The binder covers a patch of thiol reductase thioredoxin from Nocardia arthritidis where loops meet helices and strands, a surface that mixes acidic side chains, a lysine, a phenylalanine and exposed backbone. The binder is an antibody Fv. All structures and binding effects described here are computed, not measured.

Target: MSDLCPVRRWQPDRGWETDMALKSVTNQSFDFDVLASDMPVAVHFYADWSEPCTRIGPILEAIARDYGDQLGVVRLNIDQNPATAKKYGVVDVPTINVYRGGEVVKTIVGAKPKAAIERELSPFIDLP

Starting design: VH: QVQLQESGPGLVAPSQSLSITCTVSGFSLTSYSINWVRQPPGKGLEWLGMIRRKGKTAYNSALKSRLSISKDNSKSQVFLKMNSLHTDDTARYYCARDANWLIAYWGQGTTLTVSS VL: DIVLTQSPASLSASVGETVTITCRASGNINGNLAWYQQKQGKSPQLLVYSASRLADGVPSRFSGSGSGTQYSLKINSLQPEDFGSYYCQHYSLVPYTFGGGTKLEIK

Binder residues are marked VH or VL; all others are the target's. Numbering runs sequentially along each chain rather than by an antibody scheme. Each mutant is built from and compared with the template, the best design so far.

At the outset, VH loops cover target F32, D33 and D38, while VL loops lie along A21, K23 and S24.

Q: Give a verdict on VH Y32A with VL Y91I and Y96F: tighter, looser or the same binding?

A: Much looser, by prediction. In the template, VL Y91 rests against target K23 and hydrogen-bonds to it through its own backbone, while VL Y96 grazes K23 and VH Y32 grazes D69. Losing the ring beside the lysine may matter, but the mutant cannot be placed reliably, so its contacts are unknown.

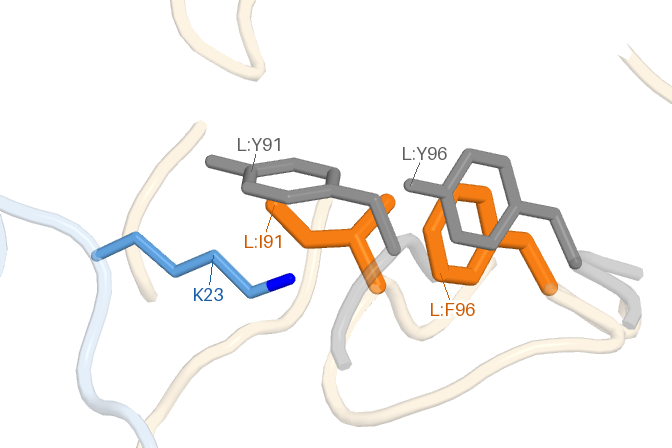
VL Y91I and Y96F near target K23, with old side chains gray, new ones orange and target residues blue. These views use one predicted model apiece and draw its polar contacts as dashes; a bond that most other predictions lack is treated as absent in the text.

Q: If VL G31F, N32W and S92D are adopted, are they worth keeping?

A: No, predicted binding declines sharply. VL N32 originally fits against target K23 and S24 and bonds to the S24 backbone; the other two positions make little contact. Tryptophan may be too large for that polar niche, though no dependable structure emerges to confirm it.

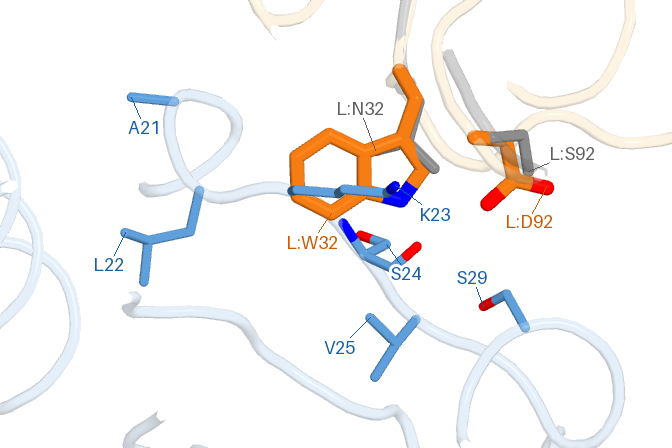
VL N32W and S92D, laid onto the template's pose, near target K23, S24 and S29.

Q: Does VH R52S with VL R53W and S92G impair binding?

A: Yes, modelled binding is impaired. VH S52 trades arginine's hold on target F32 for a hydrogen bond to D38. VL W53 still touches A21 but, being uncharged, forfeits the salt bridge to E61. VL G92 stays peripheral. The binder also shifts, losing bonds from VH R53 to D38 and VH W101 to D33.

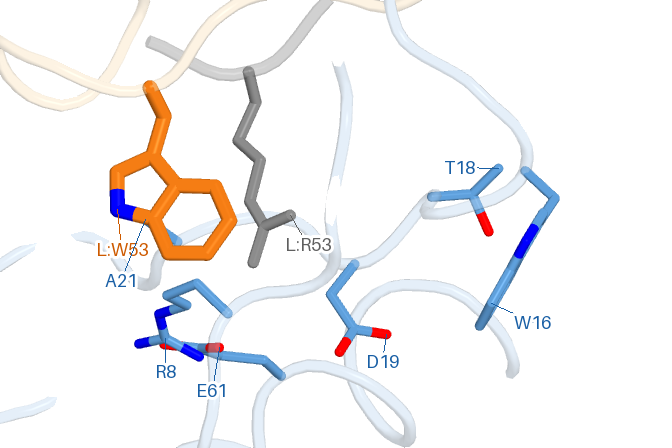
VL R53W near target D19, A21 and E61.

Q: Tighter, looser or the same with VH S31N, K54L and A58V?

A: Tighter, as computed, and this mutant becomes the template. VH L54 keeps the packing and backbone-mediated bond to target D38, VH V58 still meets F32, and VH N31 only brushes D69. VL L93 gains contact with S29, while VH W101 loses its D33 bond and G72 contact. Valine may fit the phenyl ring better than alanine, but the contacts do not clearly explain the gain.

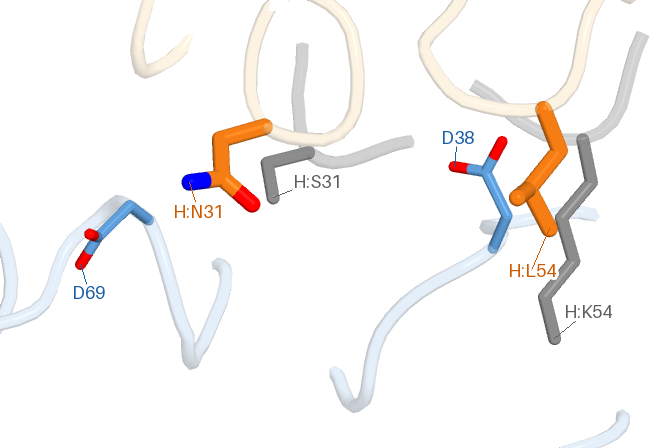
VH K54L and S31N near target D38 and D69.

Q: Are VH A99L and W101Y worth keeping for binding purposes?

A: Yes, predicted binding improves, and both join the template. VH L99 reaches target M20 and G68, where alanine has no lasting contact. VH Y101 preserves the aromatic packing against K23, D33 and V74 and adds a hydrogen bond to the D33 backbone. Bonds also form from VH N100 to V73 and VL S92 to K23. Either substitution could be responsible.

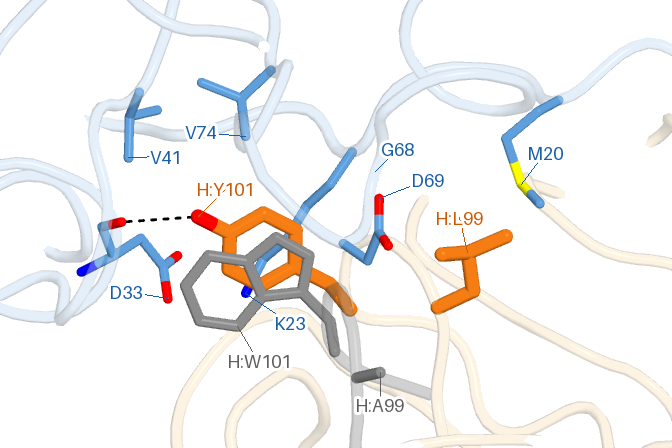
VH W101Y and A99L near target M20, K23, D33, G68 and V74.

Q: Do VH R52G and K56Q with VL S92R impair binding?

A: Yes, severely in the prediction. In this template, VH R52 lies against target F32, bonds to the A36 backbone and pairs with D38, whereas VH K56 hardly reaches F32. Glycine cannot replace that side chain, and VL R92 might repel K23. Both ideas are inferences, as the mutant's placement is uncertain.

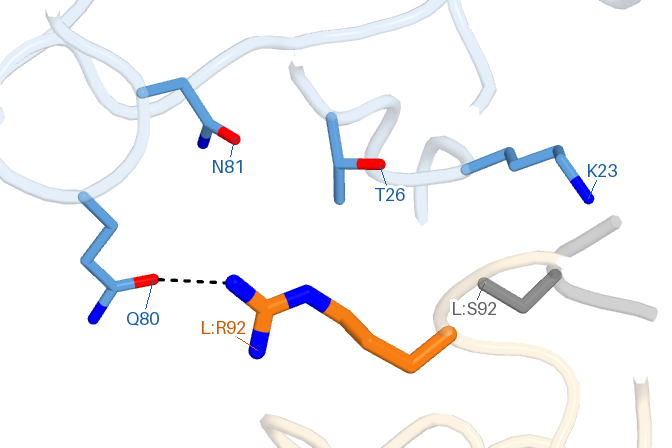
VL S92R near target K23, T26 and Q80.

Q: What is the verdict on VH L54H and N100Y: tighter, looser or the same?

A: Far looser in the model. VH H54 keeps its contacts with target D38 and adds a hydrogen bond. VH Y100 abandons asparagine's bond to the V73 backbone for A64 and R65, while VH Y101 loses D33 and VL S92 loses its K23 bond. The larger ring may unsettle the loop.

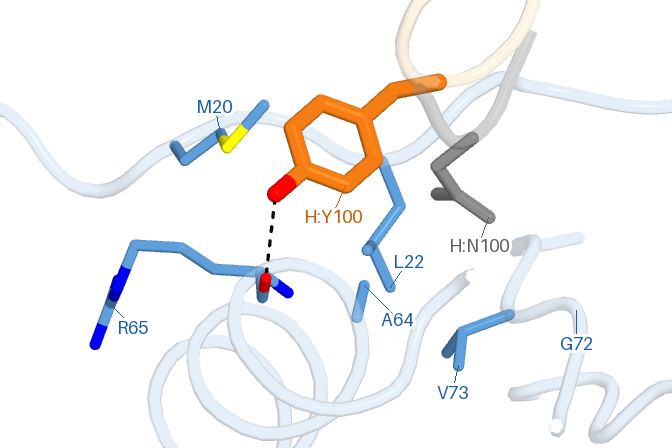
VH N100Y near target A64, R65 and V73.

Q: Would VH L54N and Y101N with VL Y49H be worth adopting?

A: No, expected binding falls steeply. VH N101 retains only target K23, suggesting that a small amide cannot span the surface a ring covers. VH N54 loses the bond to D38, VL H49 loses M20, and VH N100 releases V73. New contacts from VL R53 to D19 and VL D56 to T18 apparently fail to compensate.

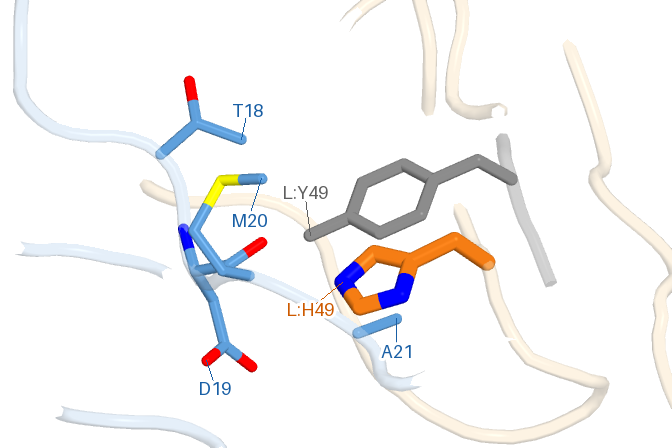
VL Y49H near target D19, M20 and A21.

Q: Is binding impaired by VH L54G and L99D with VL Y49F?

A: No, predicted binding is left about intact, and the template stays. VH G54 keeps the bond to target D38, which needs only its backbone. However, VH D99 loses M20 and G68, and VL F49, lacking a hydroxyl, loses bonds to the D19 and M20 backbones. VH R53 gains a bond to D69 while other contacts lapse. The contacts do not readily explain this tolerance.

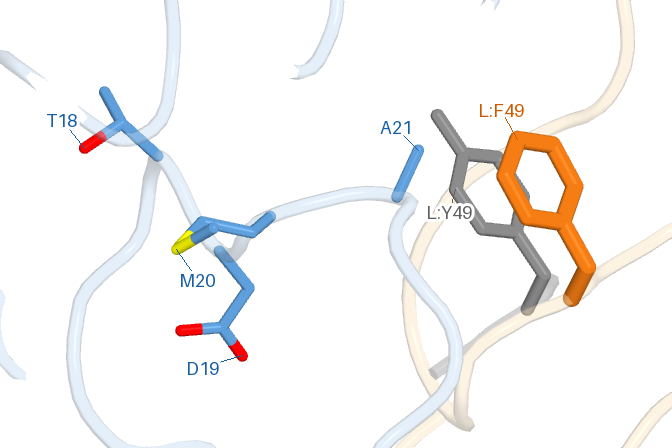
VL Y49F near target D19, M20 and A21.

Q: Give a verdict on VH L99E and VL V94R: tighter, looser or the same?

A: Looser, by computation. VH E99 gives up target M20 and G68. VL R94 still meets F32 and forms a salt bridge with D33, but brings its positive charge close to K23. Since the previous mutant tolerates an acid at VH 99, that repulsion is a plausible cause.

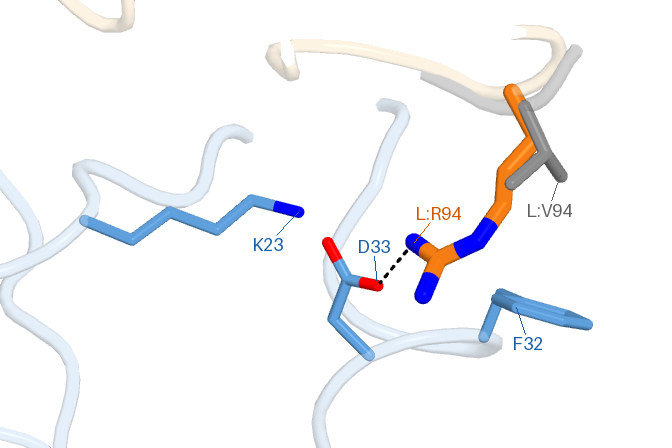
VL V94R near target K23, F32 and D33.

Q: If VH R53Y is adopted with VL S92Y and Y96Q, is the set worth keeping?

A: No, modelled binding drops greatly. In the template, VH R53 contacts target D38 and M39, the VL S92 backbone bonds to K23, and VL Y96 skims that lysine. Crowding around K23 is possible, but the mutant yields no trustworthy arrangement to inspect.

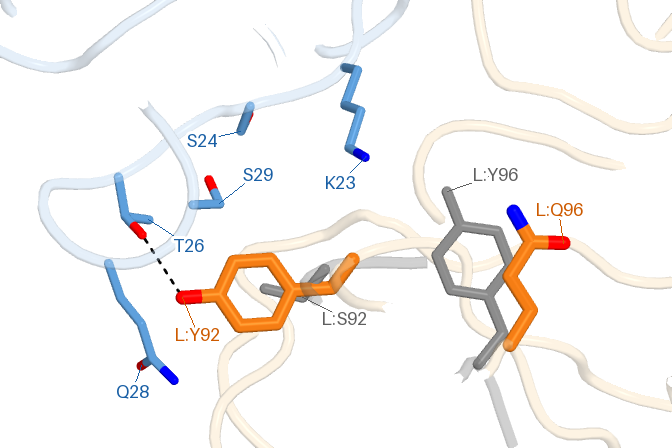
VL S92Y and Y96Q near target K23, S24 and S29.

Q: Do VH R53L and VL S50V impair binding?

A: No, they improve predicted binding and enter the template. VH L53 lets go of target M39 but keeps its packing and backbone-mediated bond to D38. VL V50 settles against A21, which serine only grazes, a plausible match of small nonpolar groups. VH N31 and L99 now engage D69, and VH N100 meets M20, although VL S92 loses its K23 bond. Neither substitution is tested alone.

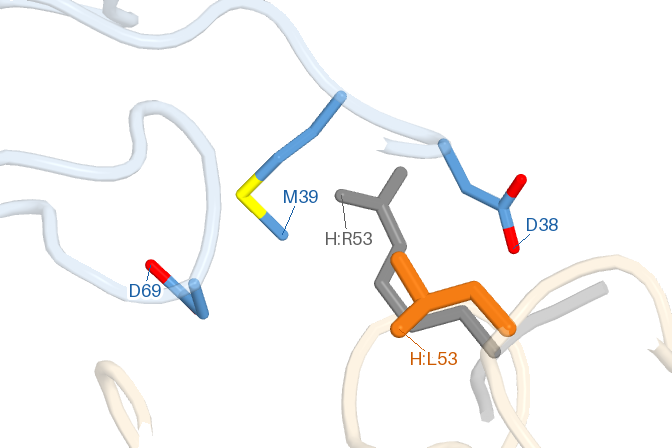
VH R53L near target D38, M39 and D69.

Q: Tighter, looser or the same for VH Y32R with VL S92L and L93G?

A: Much looser, the model predicts. VH R32 still touches target D69 but forms no salt bridge. VL L92 gains a bond to K23 through its backbone, while VL G93 loses leucine's packing against Q28 and S29. VH N31 and L99 also lose their hold on D69, so the cost may be spread over both chains.

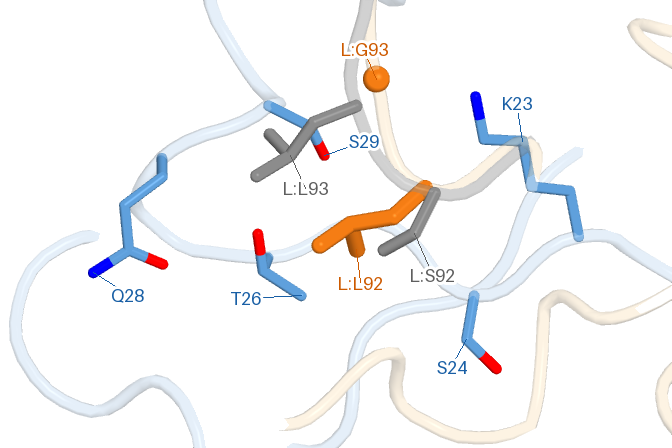
VL S92L and L93G near target K23, Q28 and S29.

Q: Are VH R52Y and D98W with VL A55E worth keeping?

A: No, computed binding declines greatly. VH Y52 loses arginine's packing and hydrogen bond at target F32, VH L53 leaves D38, and VH N31 loses its D69 bond. VH 98 and VL 55 have no persistent target contact before or after, so any effect of theirs is probably indirect.

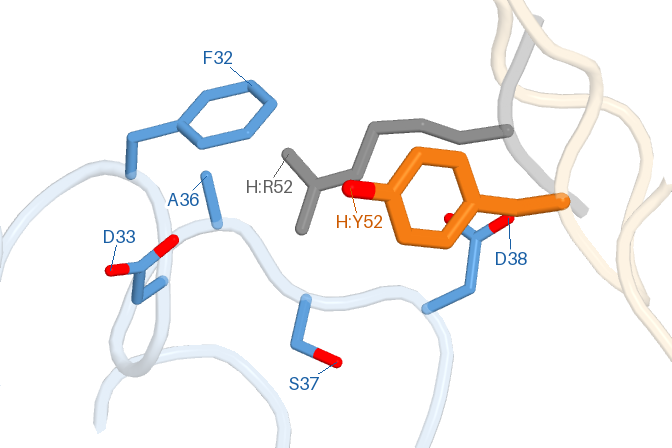
VH R52Y near target F32, A36 and D38.

Q: Do VH Y32R and R52Y with VL A55E impair binding?

A: Yes, predicted binding is impaired. VH Y52 lies against target F32 but lacks arginine's bond to its backbone, which may account for part of the loss. VH R32 stays on D69 while VH N31 and L99 lose their contacts there. VL E55 remains unengaged.

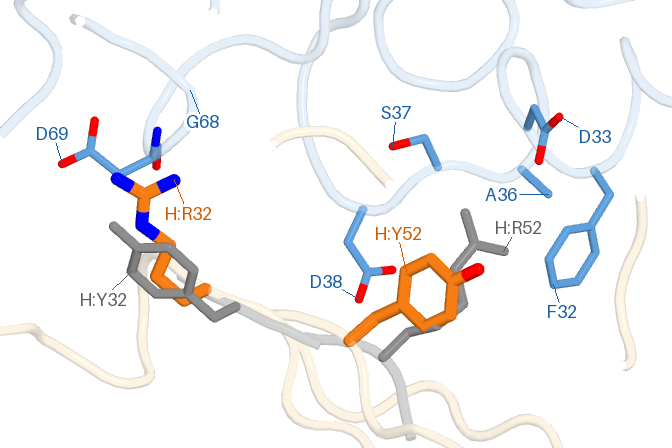
VH R52Y and Y32R near target F32, D38 and D69.

The best design carries VH S31N, R53L, K54L, A58V, A99L and W101Y with VL S50V. It is predicted to bind far better than the start, and its interface is modelled with confidence.

Final design: VH: QVQLQESGPGLVAPSQSLSITCTVSGFSLTNYSINWVRQPPGKGLEWLGMIRLLGKTVYNSALKSRLSISKDNSKSQVFLKMNSLHTDDTARYYCARDLNYLIAYWGQGTTLTVSS VL: DIVLTQSPASLSASVGETVTITCRASGNINGNLAWYQQKQGKSPQLLVYVASRLADGVPSRFSGSGSGTQYSLKINSLQPEDFGSYYCQHYSLVPYTFGGGTKLEIK

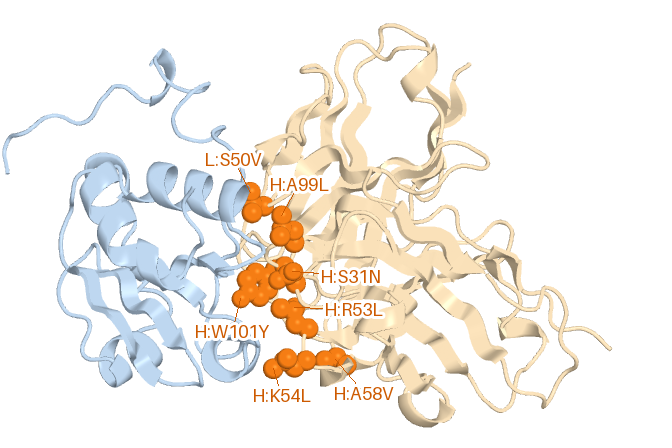
The final complex, with the target pale blue, the binder pale orange and side chains that differ from the start as orange spheres.

Because substitutions always come in groups, preferences at single positions are inferred. The predictions favor moderate nonpolar side chains around a set of hydrogen bonds to the target's backbone. Those bonds come from arginine at VH 52 to F32, asparagine at VH 100 to V73, asparagine at VL 32 to S24, and tyrosine at VH 101 to D33, whose ring also covers K23 and V74. VL Y91 flanks K23, and VL R53 supplies a positive partner for E61.

For packing, the favored design places valines at VH 58 and VL 94 against F32, valine at VL 50 against A21, and leucine at VL 93 against Q28 and S29. Leucines at VH 53 and 54 hold D38 through their backbones, with no positive charge needed. Leucine at VH 99 reaches M20, although both it and the VH 54 side chain appear dispensable.

The predictions disfavor mutants that replace VH R52 or VL S92, remove the rings at VH 32, VH 101 or VL 91, put bulky aromatics in place of VH N100 or VL N32, or bring positive charge close to target K23.